The target is an EthD domain-containing protein from the Agaricineae, a group of gilled fungi, and the sequence here may be just one domain of it. The binding site is built from loops, short helical stretches and bits of strand, mixing aromatic side chains with many acidic ones.

Target sequence: MGTRGLIGFIIRGQRHGSYNHGDSYPSHLGKYIKEFILSLTPEEYDTMARLVNEIIWFDPTSTPSPELQDRYQRAGFADLRVSEKRLSDWYCLLYKTQGAAALPAIKSGELQHMPESTDFLEDGLFCEWAYFIDFENKKLETWKNGELLGELPFEKLVV

Starting binder, a 72-residue miniprotein: MIKEVFDEETLKKLRKFEEEPTFSNFYFNVPGGNILSSSIYYALRDNREEGLSFEEVLEEIAEKILEYLKSQ

Backbone model:
Amino acid sequence: MGTRGLIGFIIRGQRHGSYNHGDSYPSHLGKYIKEFILSLTPEEYDTMARLVNEIIWFDPTSTPSPELQDRYQRAGFADLRVSEKRLSDWYCLLYKTQGAAALPAIKSGELQHMPESTDFLEDGLFCEWAYFIDFENKKLETWKNGELLGELPFEKLVV
Amino acid sequence: MIKEVFDEETLKKLRKFEEEPTFSNFYFNVPGGNILSSSIYYALRDNREEGLSFEEVLEEIAEKILEYLKSQ
């Protein structure tokens, strides 16, 4: 098993996170998240806040509609090797958007659905790292093994 | 290491979960705490391309739990 974790957002004071299967540690996933944030203009912070607020958080065990299966396959987000259920399995359908790859996909408007995996944060042994981006208040939270390590305002982030 | 971490009742639940995985909020009891069902779900899904069996996934989980207990 790789270093598993969560990437997500704080939306109106509430955390929402999606599972990341590997390399969630700060020098990998954390670094990519910071690089993305630092690449944004202040106007783009507000744009991301709006786009993130529009995300539909789905039950990972539910079945995507045929329309969504087609939409996200054409977007190139699927990996057909990771599930026998192929595109009817959200894990397969959005596999390539795990981790920091979700961020540019949200910004472009292509990704509008994310798996609701926030409960994984409660696994203090196996959810080794979690990151929650608050575009409204311009802060980044970092969690380690289910405990909040701290938060940094965007203006203090360094790669 | 499976038998050191998972009692027979827990192994029965894990076998049922493998056959019919759900993303419901329930726990498997182990030494040192509980494992959330979503943690098992994702471990099984993550190892499909690597060809790990259910037993091999459980062995990795058991090893990590035992390492945690030794650090106490």

Every structure and effect on binding below comes from a prediction model, so these are informed guesses rather than measurements. Replacements are always in the binder, and each round is built on and compared with the best design so far.

## Round 1: R48K and E49A

In the binder's second helix, R48 touches target V82 and forms a salt bridge with target E84, while E49 rests against target R81. Predicted affinity is higher, and both replacements stay. K48 makes no lasting contact and A49 settles against target V82, so the salt bridge appears dispensable.

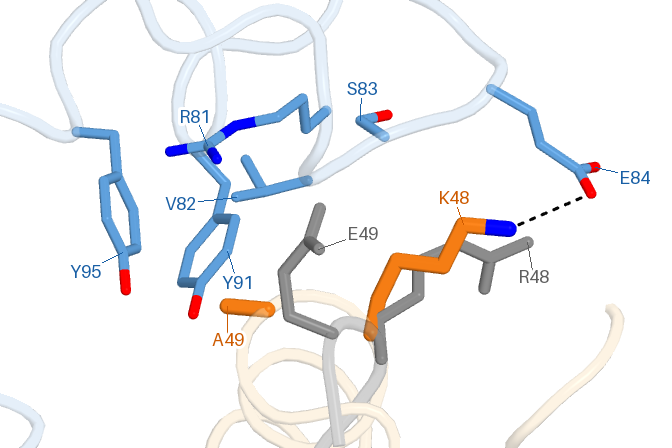
R48K and E49A near target R81, V82 and E84, with old side chains gray, new ones orange and target residues blue. Dashes in these pictures mark polar contacts in a single prediction; the description keeps to bonds found in a majority of the models.

## Round 2: Y42S and D46M

On the same helix, Y42 hydrogen-bonds to target S117, D46 does so to target Y19 and Y91, and both lean on that Y19. The predicted effect is strongly negative. No reliable binding mode emerges, perhaps because the ring and the carboxylate are lost together.

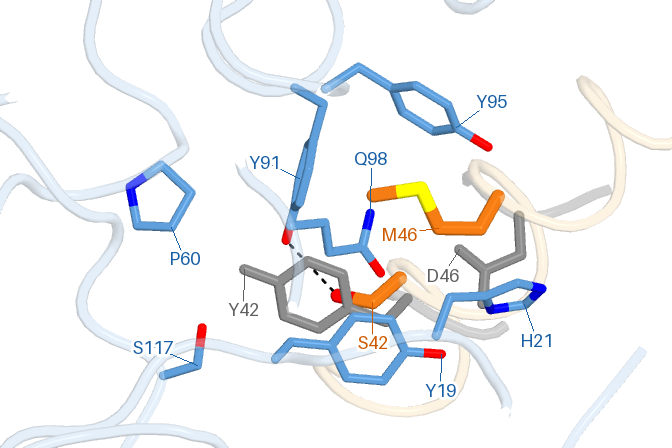
Y42S and D46M with target Y19, Y91 and S117.

## Round 3: E50L and K64Y

E50 has no stable contact, while K64, in the third helix, lies across target L125 and F126 and pairs with target E128. Predicted affinity drops. The binder's placement becomes uncertain, possibly because tyrosine cannot supply lysine's positive charge.

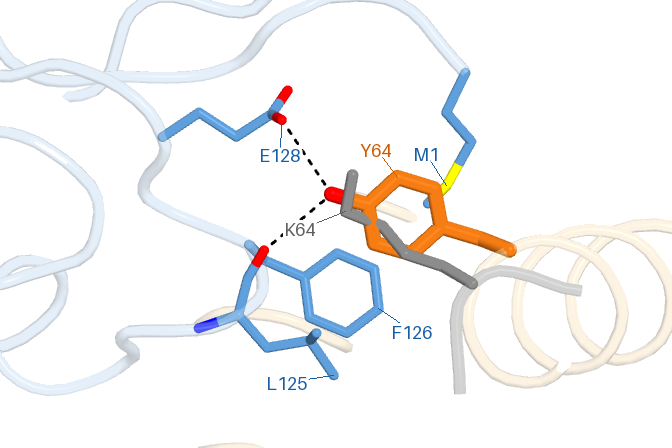
K64Y beside target L125, F126 and E128.

## Round 4: S39N and Y42L

S39, in the second helix, hydrogen-bonds to target R4 and D123 and nestles against target F120. Y42 touches target Y19 and S117. Predicted affinity is much lower. The model cannot dock this variant convincingly; asparagine may crowd the serine's spot, and leucine lacks tyrosine's hydroxyl.

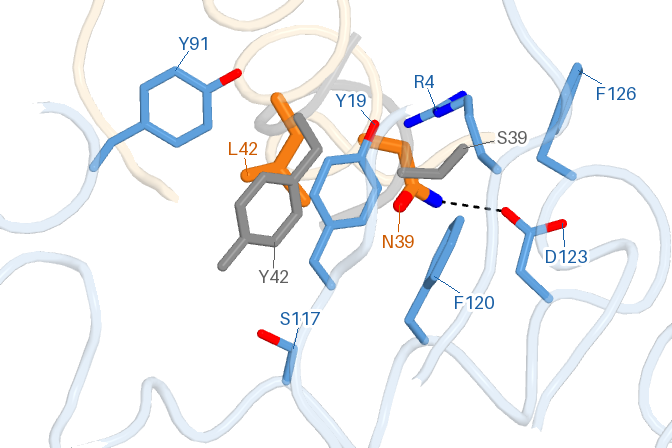
S39N and Y42L among target R4, Y19, S117, F120 and D123.

## Round 5: Y42V and I61N

Y42 bridges target Y19 and S117, and I61, in the third helix, sits against target F126. The pair has a large negative predicted effect. With no trustworthy complex to inspect, the loss of nonpolar surface against the target's rings is only a plausible explanation.

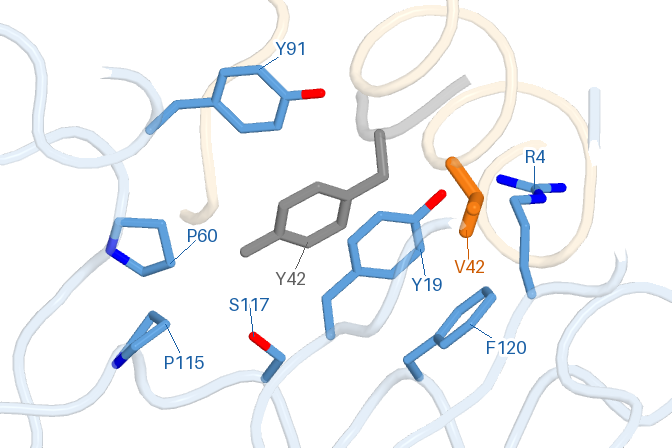
Y42V, laid onto the earlier design's pose, with target Y19, Y91 and S117.

## Round 6: D46T and K64S

D46 hydrogen-bonds to target Y19 and Y91, and K64 reaches over target L125 and F126 to E128. Predicted affinity falls sharply. The arrangement is again unclear, but short, neutral side chains probably cannot reproduce these interactions.

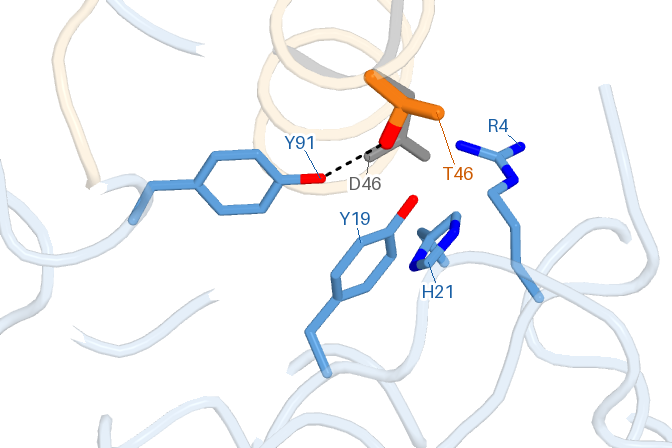
D46T near target Y19, H21 and Y91.

## Round 7: Y27E and Y68F

Y27, on the first strand, only grazes target E122, and Y68, in the third helix, rests on target L125. The predicted effect is neutral, so neither is kept. E27 has no regular partner, while F68 still meets target L125, suggesting that this contact needs no hydroxyl.

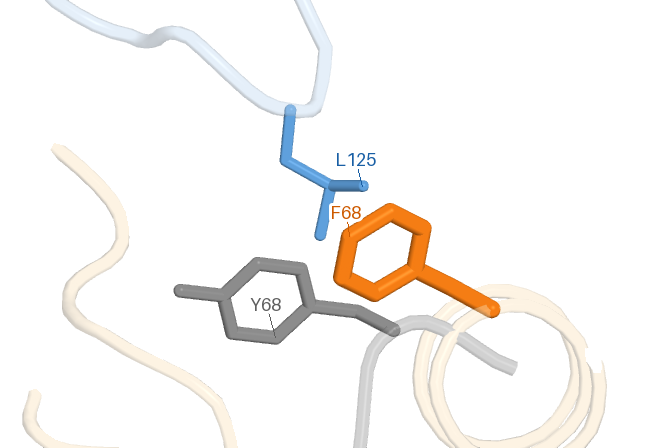
Y68F next to target L125.

## Round 8: N25T and I61M

The loop residue N25 hydrogen-bonds to target D119, and I61 touches target F126. Predicted affinity rises, and both replacements carry forward. T25 preserves the hydrogen bond, M61 spans target M1 and F126, and binder I65 now meets that F126 too. Flexible methionine may fill this nonpolar patch better, though T25 could share the credit.

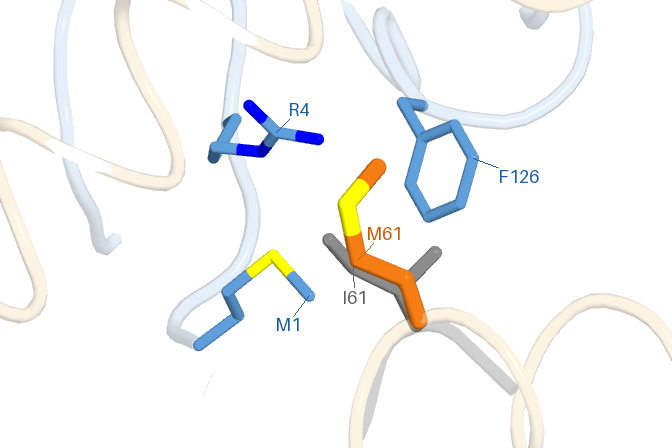
I61M with target M1, R4 and F126.

## Round 9: S39T and R45L

S39 hydrogen-bonds to target R4 and D123, while R45, further along the helix, pairs with target D89 and lies on target Y91. The predicted effect is negative. T39 holds target D123 but lets go of R4, and L45 keeps target Y91 without the salt bridge. Either polar loss could be responsible.

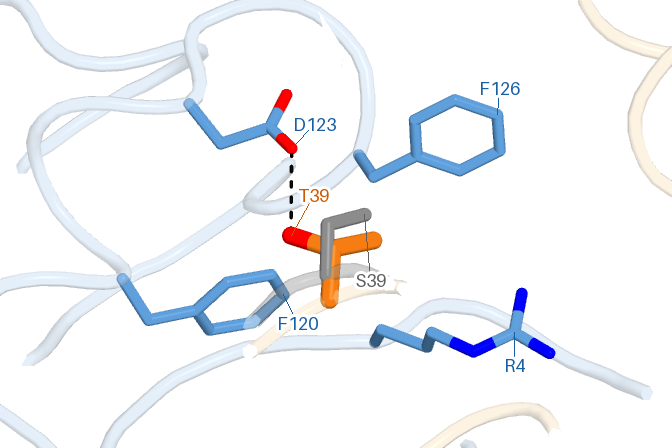
S39T among target R4, F120, D123 and F126.

## Round 10: F23Y and D46V

F23, in a loop, rests on target P60 and S117, and D46 hydrogen-bonds to target Y19 and Y91. Predicted affinity is lower. Y23 retains only target P60. V46 touches target H21 and Y91, but its side chain cannot hydrogen-bond, which is a likely cost.

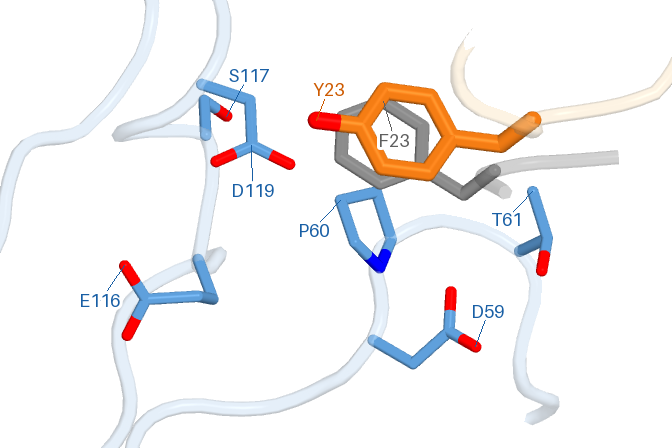
F23Y near target D59, P60 and S117.

## Round 11: I35P and S39A

I35, on the second strand, contacts target F126, as does S39 alongside its bonds to target R4 and D123. The result is a steep fall in predicted affinity. No dependable complex appears: proline may distort the strand, and alanine lacks serine's hydroxyl.

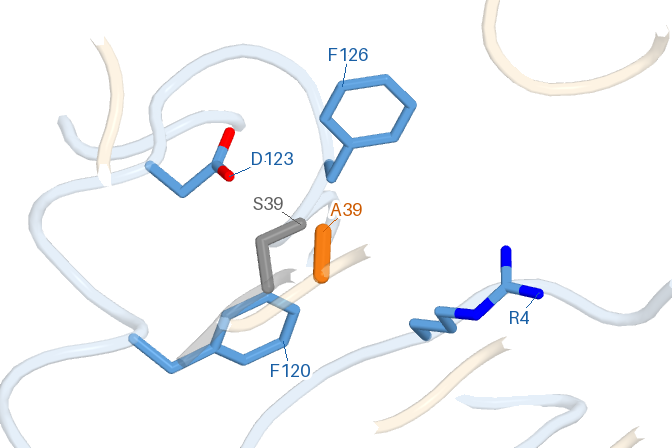
S39A with target R4, F120, D123 and F126.

## Round 12: Y42H and E60D

Y42 currently touches target Y19, Y91 and S117, and E60, in the third helix, hydrogen-bonds to the backbone of target M1. The predicted effect is negative. H42 keeps only target Y19, D60 loses its partner, and binder K64 parts from target E128. Both new side chains may simply be too short.

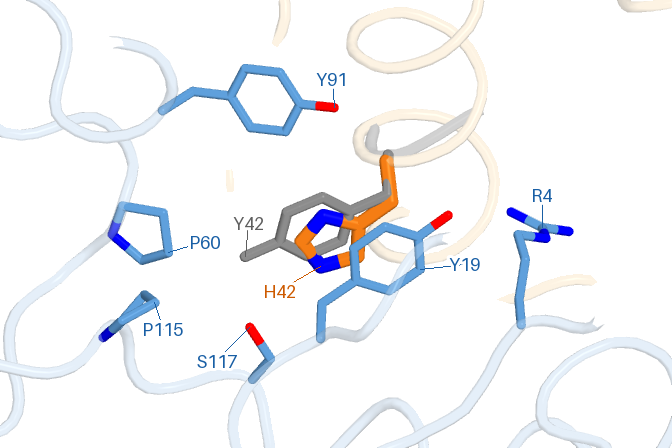
Y42H near target Y19, Y91 and S117.

## Round 13: F23Y and L36Q

F23 lies against target P60 and S117, and L36, on the second strand, against target D119 and D123. Predicted affinity is about unchanged, and the pair is set aside. Y23 adds hydrogen bonds to the backbone of target E116 and S117, and Q36 gains a backbone bond to target D123. Such bonds may merely replace ones to water. Y23 being tolerated here also points to D46V as the liability in round 10.

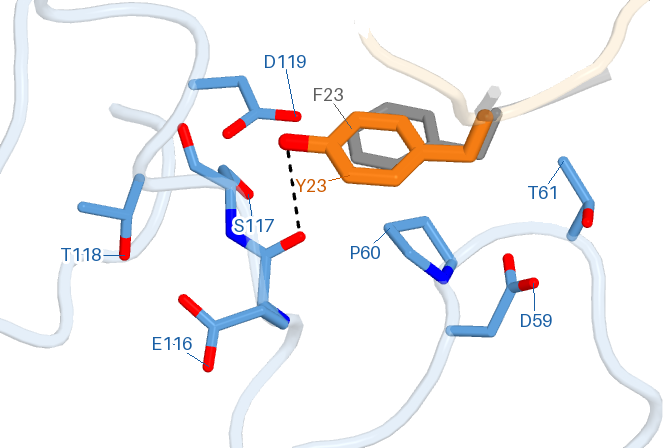
F23Y beside target P60, E116 and S117.

## Round 14: F23S and N47A

F23 still rests on target P60 and S117, while N47, in the second helix, has no consistent contact. The predicted effect is positive, and both are adopted. S23 trades the ring's packing for a hydrogen bond to target D59. A47 stays clear of the target but might stabilize its helix, so the credit is uncertain.

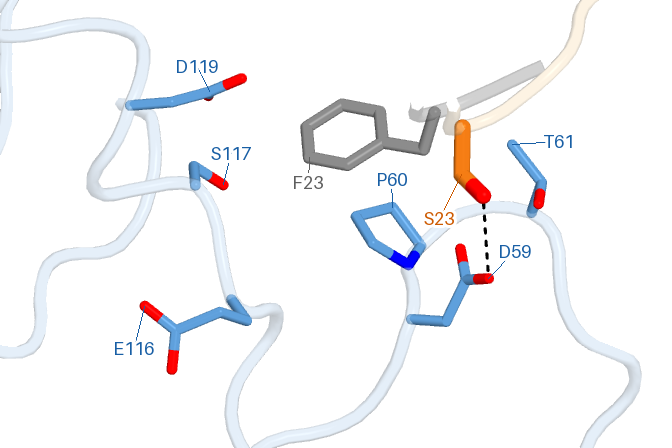
F23S with target D59, P60 and S117.

## Round 15: P31A and L52K

P31 and L52 both sit in loops, without steady contact with the target. Predicted affinity goes up, making this the best design so far. A31 remains uninvolved and K52 just brushes target M1, so the contacts do not explain the gain.

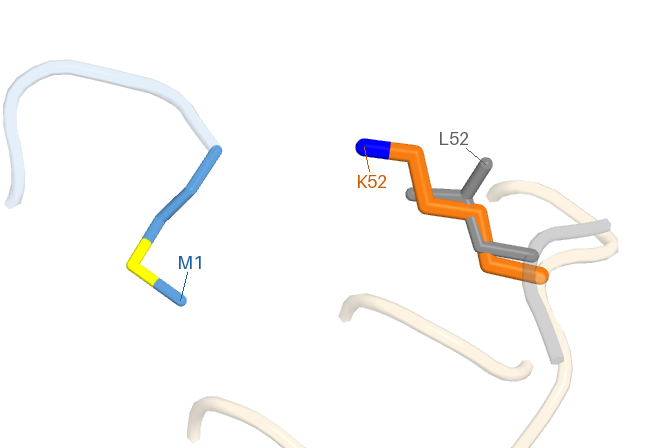
L52K near target M1.

## Round 16: S39T and Y41L

S39 bonds to target R4 and D123, and nearby Y41 touches target T61. Predicted affinity comes out lower. L41 keeps its contact, whereas T39 retains the backbone bond to target R4 but loses the side-chain one. As in round 9, threonine's extra methyl may disturb a tight fit.

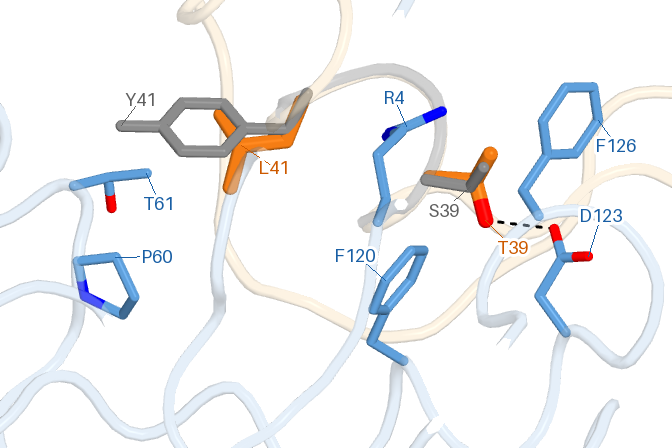
S39T and Y41L with target R4, T61, F120 and D123.

## Round 17: S39F and K64M

S39 links target R4 and D123, and K64 covers target L125 and F126 while pairing with E128. The predicted effect is strongly negative. F39 presses on target R4, F120 and F126 without hydrogen bonding, and M64 keeps only target F126. Binder E60 and M61 also lose target M1. Nonpolar packing seems a poor substitute for the polar links here.

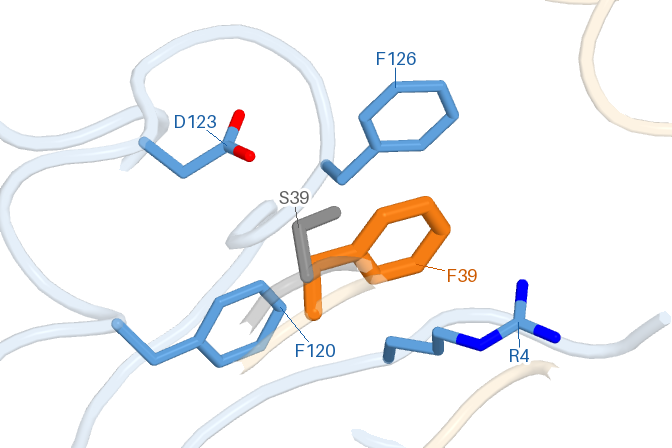
S39F among target R4, F120, D123 and F126.

## What the target wants

The overall best is the round 15 design, carrying F23S, N25T, P31A, N47A, R48K, E49A, L52K and I61M. Its predicted affinity is far higher than the starting binder's, and its interface is modelled with confidence.

Final sequence: MIKEVFDEETLKKLRKFEEEPTSSTFYFNVAGGNILSSSIYYALRDAKAEGKSFEEVLEEMAEKILEYLKSQ

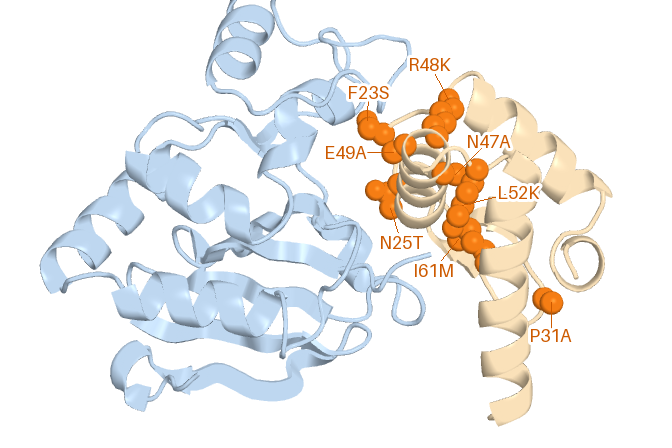
The final complex, with the target pale blue, the binder pale orange and the changed side chains as orange spheres.

Replacements came in pairs, so individual roles are inferred. The predictions favor a second helix with a small serine at 39 for target R4 and D123, tyrosine at 42 for target Y19, Y91 and S117, and aspartate at 46 for those same target tyrosines. Arginine at 45 complements target D89.

In the third helix, they favor nonpolar side chains at 61, 65 and 68 over target L125 and F126, with lysine at 64 reaching target E128 and glutamate at 60 reaching target M1. Small hydroxyl residues at binder positions 23 and 25 suit target D59 and D119, while the salt bridge from position 48 looks optional.

Above all, the predictions argue against enlarging binder S39 or removing its hydroxyl, shrinking Y42, or neutralizing D46 or K64. Every variant that altered one of these positions has lower predicted affinity.